# Designing a minibinder against a putative antitoxin

How can a small helical protein cover a surface that mixes greasy side chains, acidic groups and exposed loop backbone? It has to shield the nonpolar parts from water while finding partners for any polar groups it buries. That is the problem posed by this site on a putative toxin-antitoxin system antitoxin component (TIGR02293 family) from Cyclobacteriaceae.

The target sequence, possibly one domain of the protein: MGIVNDFVASYGFAGDRLSLRLAKTSRNGLAYEDFSNIVADSPIPEESWADLLHVSERTMQRYKKDQKPFESIHCERILKLAMLFKFGEEVFGDMDLFKSWLFETSIPLGSQTPFSLLDTSFGMDLVKDELGRIQHGIFV

The starting minibinder: SREELLEISRRQMQLNVKAALKRAEKAPDPSVEEAEAAFRAQGEANREFFVAEGMDDLLPRVRRIYEESLDDFLRAVAAR

The predicted pose of the binder on its target:
């Protein structure tokens, strides 16, 4: 919870500073409890998170059972997604409304659902940019 | 199909109207100029897609979609 709030304050403000904070937190490893809280506050279930992280159900169960910190590669992706979902909730003012948008086809995103783009860092950036356009018309 | 793409664009713009109305519940209403700029930006992203797909003949309909969405938003704000 506190980790996500620290990054939300920096989100969209200065990319370099956000990147440094992500790198530092990823180096320390994310505790499973922090991940579990992130999932509980997110618009998607743990199964979808596992898919986006390219982590099998069995591997996820081992992280849970052993309370093993997530490796830096997973940690970075988890934190970026958590911040993106917080931003989406802010843009739509309602998590259910953001969830609806997340799974609807988006013309500006090349006739893909925003959710389908979240499996890559480039796709996450595209979704972030579209959310900014919805909130403030940044494209103009 | 071309009609399906226009309907998808319409549904997306209606979600954007709902989002704008939700934000307006928690903050002062935007000026007409601010609302127009935001909805125009969203319409331009849709326009770029149709141009890239060679569907320039649909641009008047795409423009109408975002204009109708802006009108929907402004009417809903005025009705509060």
């Amino acid at each position: 919870m506190g980790i996500v709030n620290d990054f939300v304050a920096s989100y969209g403000f200065a990319g370099d500073r956000l990147s440094l904070r992500l790198a530092k937190t990823s180096r320390n490893g994310l505790a499973y409890e922090d991940f579990s809280n992130i999932v509980a506050d997110s618009p998607i279930p743990e199964e979808s998170w596992a898919d986006l992280l390219h982590v099998s159900e069995r591997t996820m169960q081992r992280y849970k059972k052993d309370q093993k910190p997530f490796e830096s590669i997973h940690c970075e992706r988890i934190l970026k997604l958590a911040m993106l979902f917080k931003f989406g909730e802010e843009v739509f003012g309602d998590m259910d409304l953001f969830k609806s948008w997340l799974f609807e086809t988006s013309i500006p995103l090349g006739s893909q659902t925003p959710f389908s783009l979240l499996d890559t860092s480039f796709g996450m950036d595209l979704v972030k940019d579209e959310l900014g356009r919805i909130q403030h018309g940044i494209f103009v | 199909s071309r009609e399906e793409l226009l309907e998808i664009s319409r549904r997306q713009m209606q979600l954007n109207v709902k989002a704008a109305l939700k934000r307006a519940e928690k903050a002062p209403d935007p000026s007409v100029e601010e609302a127009e700029a935001a909805f125009r930006a969203q319409g331009e992203a849709n326009r770029e897609f149709f141009v890239a797909e060679g569907m320039d003949d649909l641009l008047p309909r795409v423009r109408r979609i975002y204009e109708e969405s802006l009108d929907d938003f402004l009417r809903a704000v005025a009705a509060r």

All structures here are predicted, and each effect comes from comparing computed interfaces rather than from measurement. Each design is made from, and judged against, the best so far, called the template. The binder has 80 residues, so residues numbered 90 and above always belong to the target.

## Design 1: L5→H and A41→S

Together, L5→H and A41→S leave a binder predicted to be stronger. On helix 1, histidine lies against target I107 as leucine did. On helix 2, serine keeps alanine's contact with target G137. Binder Q12 also settles against I107, but the nearly unchanged contacts do not clearly explain the gain. Both substitutions enter the template.

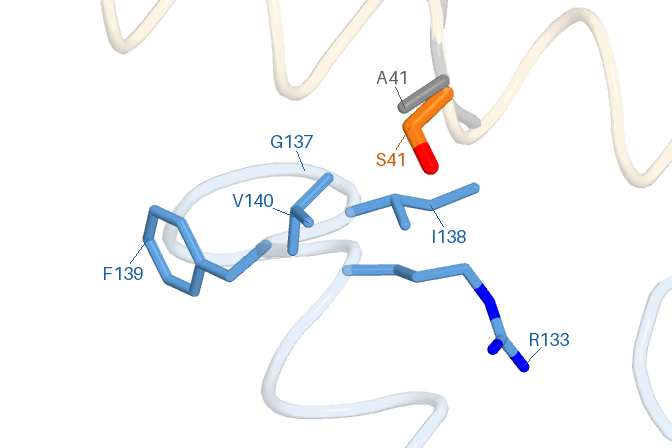
A41→S near target R133 and G137 to V140, with the old side chain gray, the new one orange and target residues blue. Throughout, dashed lines are the polar contacts of just the one model drawn; a bond that most other predictions lack is treated as absent in the text.

## Design 2: Q12→L and K22→F

With Q12→L and K22→F, the modelled complex seems far more loosely bound. On helix 1, Q12 hydrogen-bonds to target S106 and the I107 backbone, while K22 forms a salt bridge with target D94. Their nonpolar replacements still touch the target but can make none of these bonds, a likely reason for the loss. The binder also shifts position. The template stands.

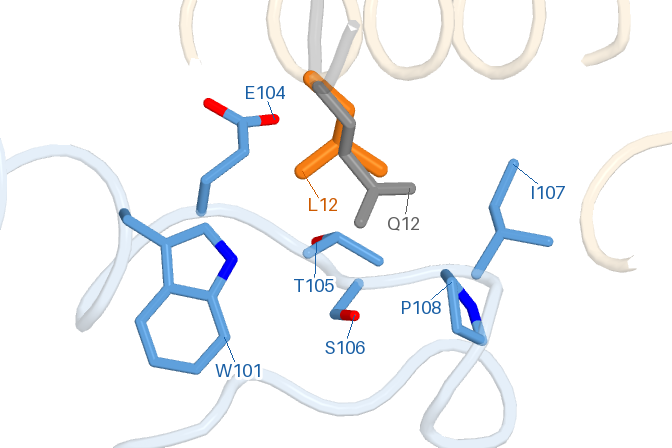
Q12→L beside target W101 and the loop from E104 to P108.

## Design 3: A19→I and R23→L

If the template is edited by A19→I and R23→L, it is expected to bind much less strongly. On helix 1, the small A19 rests on target F92, and R23 hydrogen-bonds to the backbone of target V91 and I134. The variant cannot be placed reliably and is dropped. Crowding by isoleucine or loss of arginine's bonds could be responsible.

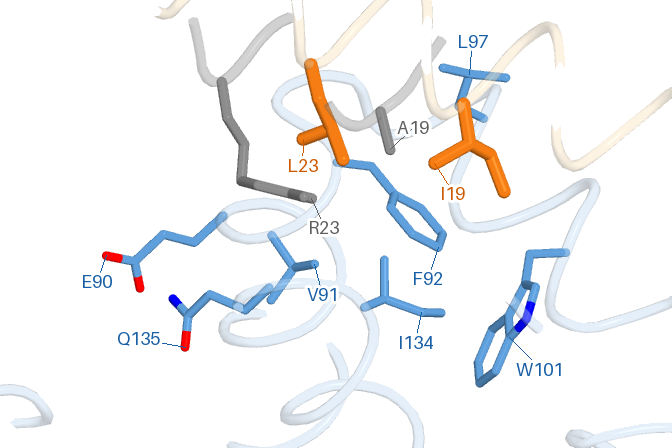
R23→L and A19→I among target V91, F92, I134 and Q135.

## Design 4: K22→L and F49→L

When you put K22→L and F49→L into the binder, predicted affinity falls sharply. Helix 1 loses the charge that pairs with target D94, and helix 2 loses the ring covering target I107, G110 and S111. Either might matter, but there is no trustworthy arrangement to inspect. Neither substitution is kept.

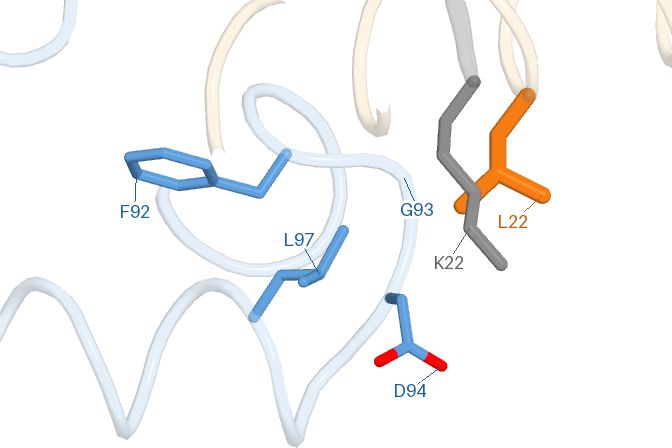
K22→L near target F92, G93, D94 and L97.

## Design 5: S9→I, A37→R and N46→A

The variant with S9→I, A37→R and N46→A shows a predicted affinity loss. On helix 1, I9 makes fuller contact with target I107, while on helix 2, A46 mostly gives up that residue and R37 only grazes target G137. Binder Q12 loses its hydrogen bonds, perhaps because trimming position 46 leaves the target loop less supported. The template is unchanged.

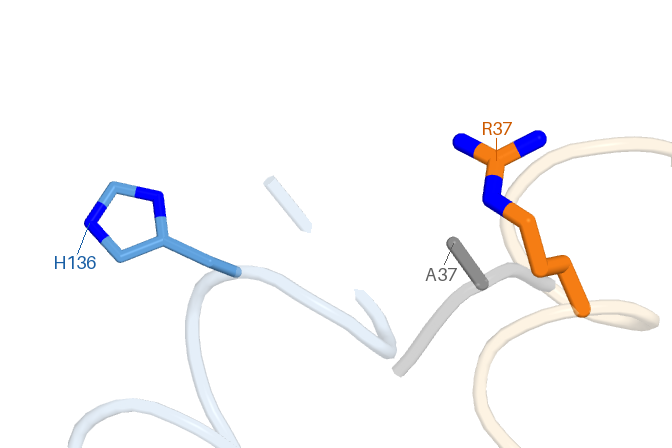
A37→R beside target H136.

## Design 6: H5→E, I8→L and R63→L

H5→E, I8→L and R63→L leave a much weaker binder in the prediction. In the template, H5 and I8 on helix 1 meet target I107, and I8 also meets T105. R63, on helix 3, has no lasting target contact. Added negative charge or an altered shape at position 8 may hurt, but the variant's placement is too uncertain to tell. It is set aside.

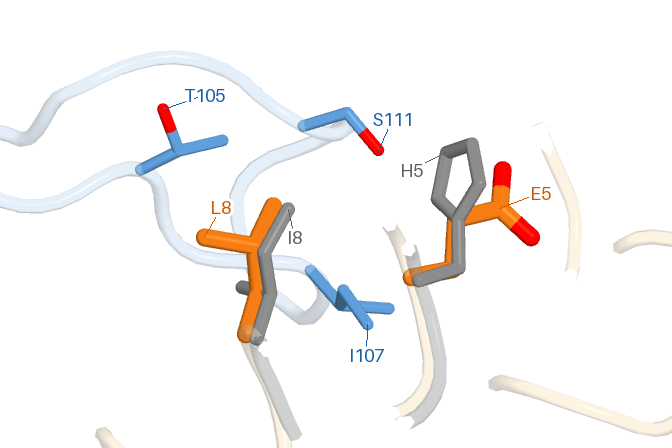
I8→L and H5→E near target T105, I107 and S111.

## Design 7: E36→A and N46→H

With E36→A and N46→H, the modelled complex seems more tightly bound. Both lie on helix 2, where position 36 makes no steady target contact in either form. Asparagine 46 touches target I107, whereas histidine reaches P108 as well. Its broader ring plausibly covers the loop better, although removing the charge at 36 could contribute. This design becomes the template.

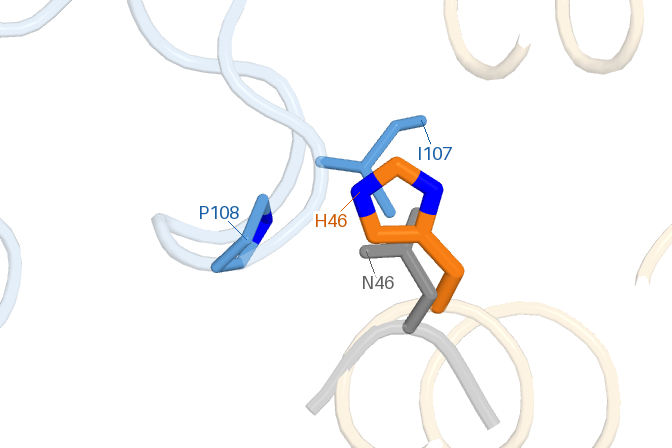
N46→H beside target I107 and P108.

## Design 8: A37→Y and S41→Q

Edited by A37→Y and S41→Q, the binder is expected to bind about as strongly as before. On helix 2, tyrosine rests against target G137, which alanine only brushed, and glutamine keeps serine's contact there. Extra bulk against a glycine seems to add little, and the template stays.

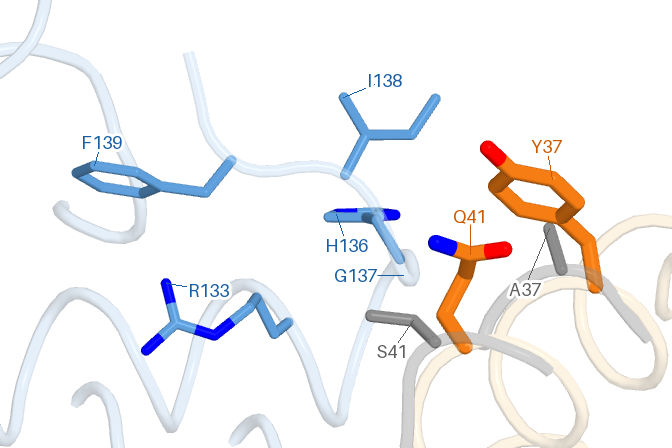
S41→Q and A37→Y near target R133 and H136 to F139.

## Design 9: L15→E and R23→S

When you put L15→E and R23→S into helix 1, predicted affinity drops steeply. A leucine lying on target W101 becomes a carboxylate close to target E104, where like charges should repel. The salt bridge from binder R11 to E104 disappears too. Serine, far shorter than arginine, loses the bond to the target V91 backbone and merely skims H136. Both substitutions are discarded.

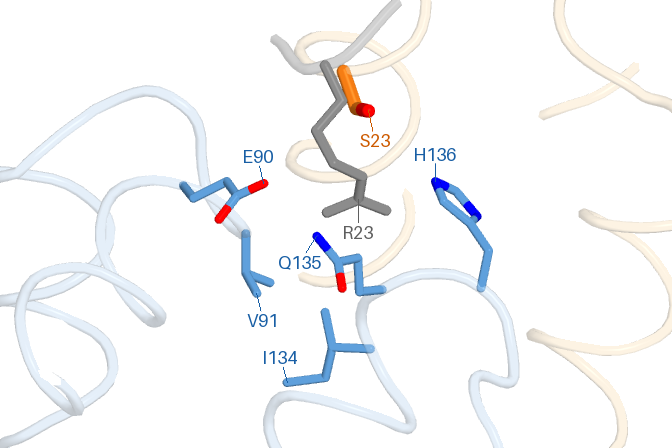
R23→S near target E90, V91 and I134 to H136.

## Design 10: A37→R

The single substitution A37→R gives a predicted affinity gain. Alanine scarcely reaches the target from helix 2, but arginine hydrogen-bonds to the backbone of target H136, and binder E34 now touches H136 as well. The same arginine makes no such bond in design 5, so its benefit apparently depends on the surrounding sequence. R37 joins the template.

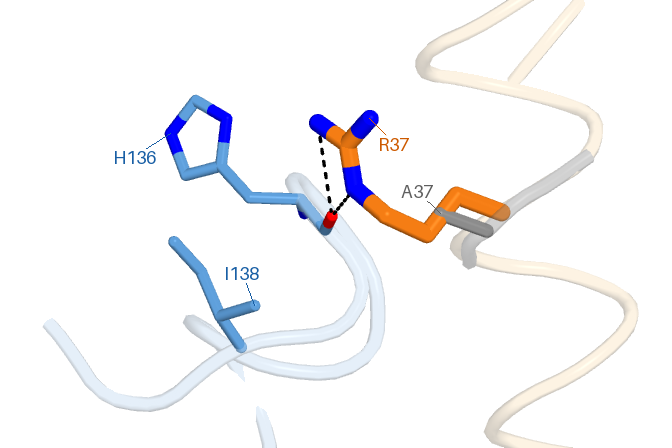
A37→R with target H136 and I138.

## Design 11: N16→R and Q42→K

N16→R and Q42→K leave a binder predicted to be far weaker. N16, on helix 1, sits at the fringe of target I134, and Q42, on helix 2, hydrogen-bonds to target E130. Lysine might seem a natural partner for that acid, yet no dependable complex emerges. Two long cations may be hard to accommodate here. The template is retained.

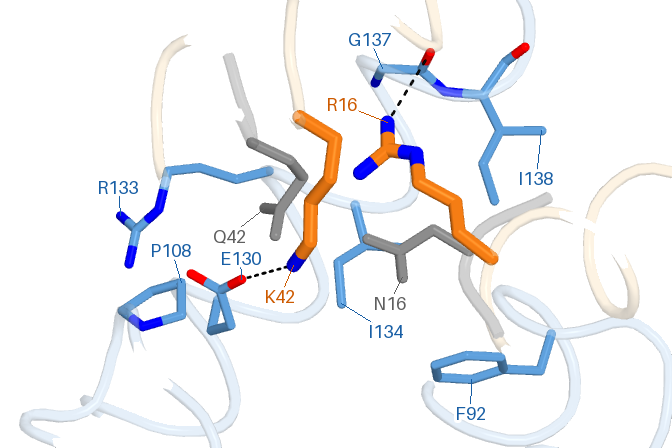
Q42→K and N16→R among target F92, P108, E130, R133 and I134.

## Design 12: N16→D and F49→N

With N16→D and F49→N, the computed complex seems more loosely bound. Position 16 still hardly meets target I134. N49 touches target I107 and bonds to its backbone, but lacks phenylalanine's reach to G110 and S111, and binder H5 loses a hydrogen bond to S111. The new bond may not repay the lost coverage. Neither change is carried forward.

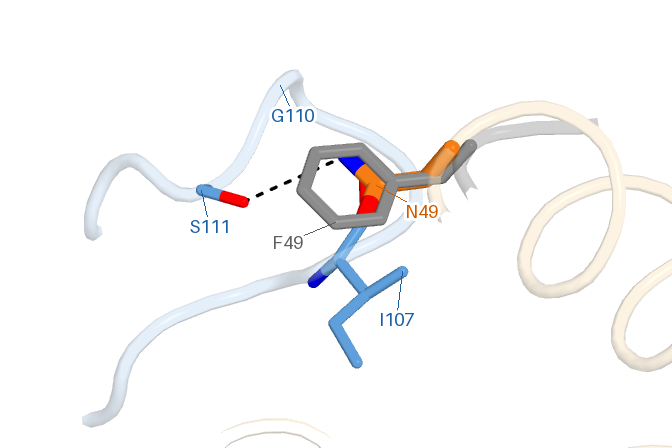
F49→N beside target I107, G110 and S111.

## Design 13: S1→G, S9→T and D29→E

If the binder takes S1→G, S9→T and D29→E, it is expected to bind less strongly. Loop positions 1 and 29 hold no steady target contact, and position 9 only brushes target I107 either way. Contacts elsewhere are both gained and lost, offering no clear explanation. The template remains.

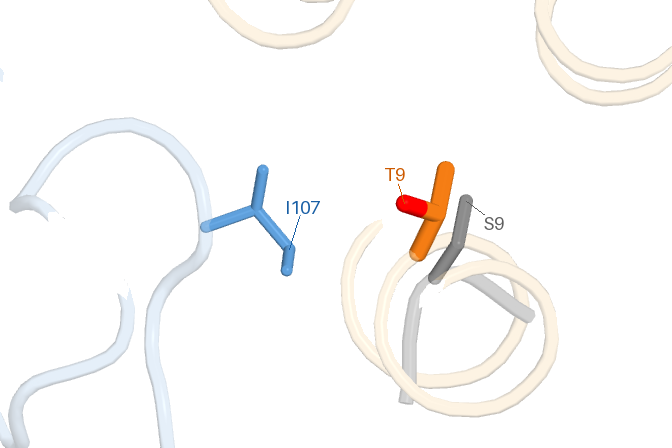
S9→T near target I107.

## Design 14: H5→I and A38→V

When you introduce H5→I and A38→V, predicted affinity falls a long way. Isoleucine cannot replace histidine's hydrogen bond to target S111. On helix 2, valine presses on target H136, which alanine only skirted, and binder E34 loses its hydrogen bond to that residue. The added bulk may disturb this polar pairing. The design is dropped.

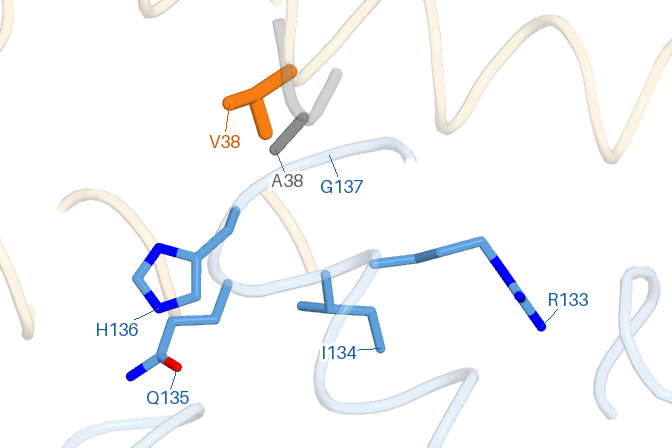
A38→V alongside target R133 to G137.

## Design 15: K18→V, E34→L and A38→R

The variant with K18→V, E34→L and A38→R shows a large predicted affinity loss. On helix 1, valine keeps lysine's contact with target L97. On helix 2, R38 bonds to the target Q135 backbone and lies along Q135 to G137, but L34 lets go of H136, and binder R37 loses its bond there. The new contacts apparently fail to make up for the old, and the template stands.

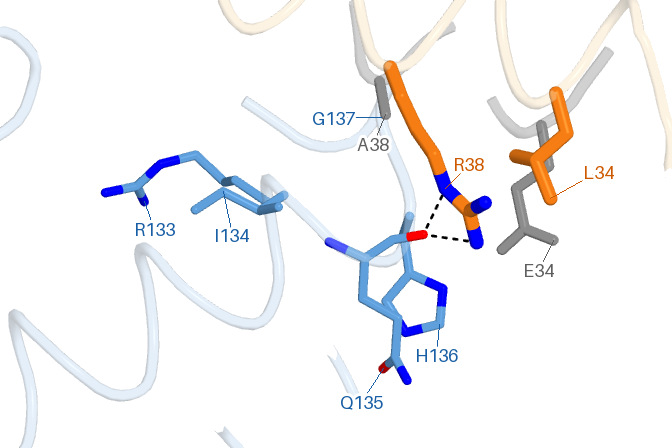
A38→R and E34→L near target R133 to G137.

## Design 16: R23→M and K26→R

R23→M and K26→R leave a far weaker binder in the model. Methionine touches target Q135 and F139 but cannot donate arginine's hydrogen bonds to the V91 and I134 backbone. Further along helix 1, position 26 switches its backbone bond from target G93 to E90. As in designs 3 and 9, losing R23 is a plausible cause, though it is not isolated. Neither substitution is kept.

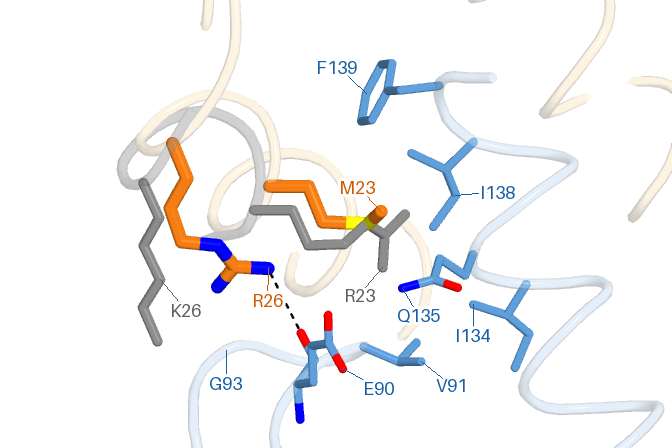
R23→M and K26→R among target E90, V91, G93, I134, Q135 and F139.

## Design 17: K18→I and H46→D

With K18→I and H46→D, the predicted complex seems more loosely bound. Isoleucine preserves the contact with target L97, although binder L15 loses touch with target S100. Aspartate meets target I107 but not P108, which fits the idea that a ring at 46 covers this loop better. The template is unchanged.

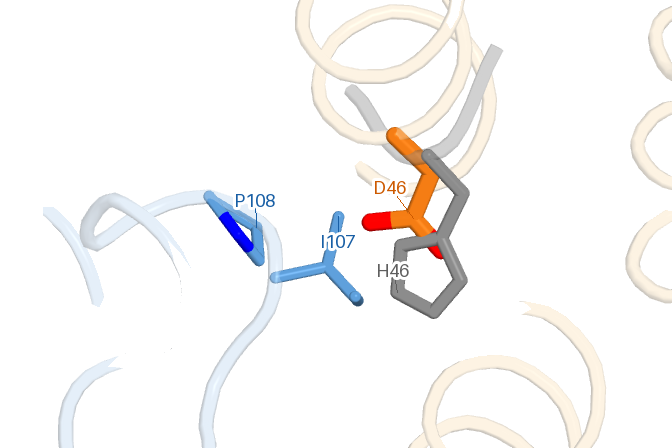
H46→D beside target I107 and P108.

## Design 18: S9→T, K18→M and Y66→M

Edited by S9→T, K18→M and Y66→M, the binder is expected to bind more strongly. Position 9 still only grazes target I107, and position 66, on helix 3, stays off the interface. M18 offers target L97 a flexible chain like lysine's without the charge, which may suit a leucine partner. Branched valine and isoleucine appear here only in poorer designs, but accompanying substitutions prevent a clean comparison. All three changes are kept.

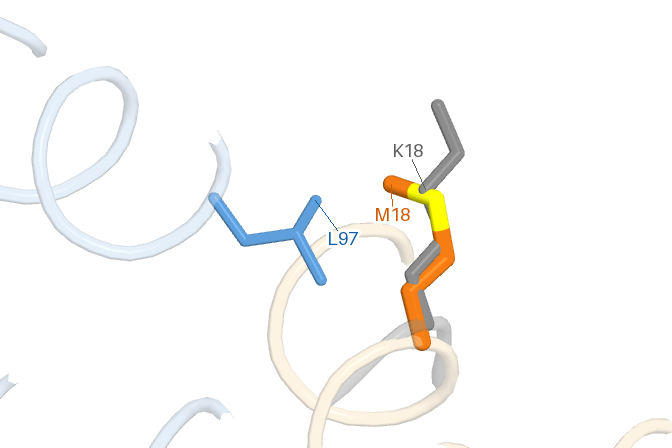
K18→M next to target L97.

## The resulting binder

Design 18 is the best overall and is predicted to bind far better than the start. It carries L5→H, S9→T, K18→M, E36→A, A37→R, A41→S, N46→H and Y66→M.

Its sequence: SREEHLEITRRQMQLNVMAALKRAEKAPDPSVEEAARAFRSQGEAHREFFVAEGMDDLLPRVRRIMEESLDDFLRAVAAR

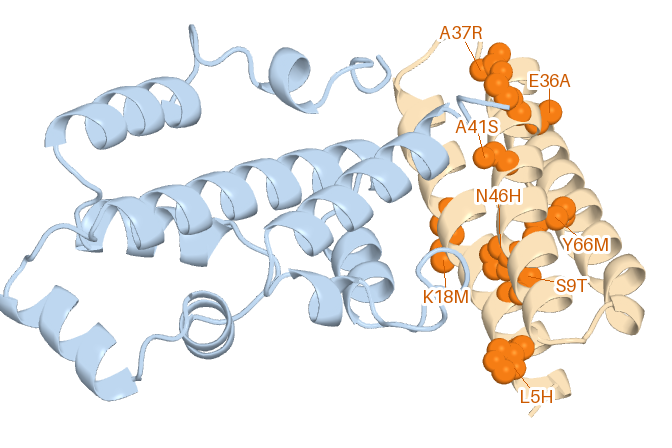
The whole final complex, with the target pale blue, the binder pale orange and side chains that differ from the start as orange spheres.

## What this target wants from a binder

On helix 1, the predictions favor nonpolar side chains at I8, L15, M18 and A19, facing target I107, W101, L97 and F92 respectively. Among them sit polar anchors: R11 and K22 pair with target E104 and D94, while Q12 and R23 hydrogen-bond to target backbone.

On helix 2, they favor rings at H46 and F49 over the target loop around I107, a neutral hydrogen-bonding Q42 by target E130, and E34 and R37 bonding to target H136. Only A37→R is tested alone, so the other preferences are inferences.

The predictions argue against making the polar anchors greasy, enlarging A38, shrinking the rings, placing an acid at 15 near target E104, or putting cations at both 16 and 42. They favor adding a contact where the existing hydrogen bonds and salt bridges can stay intact.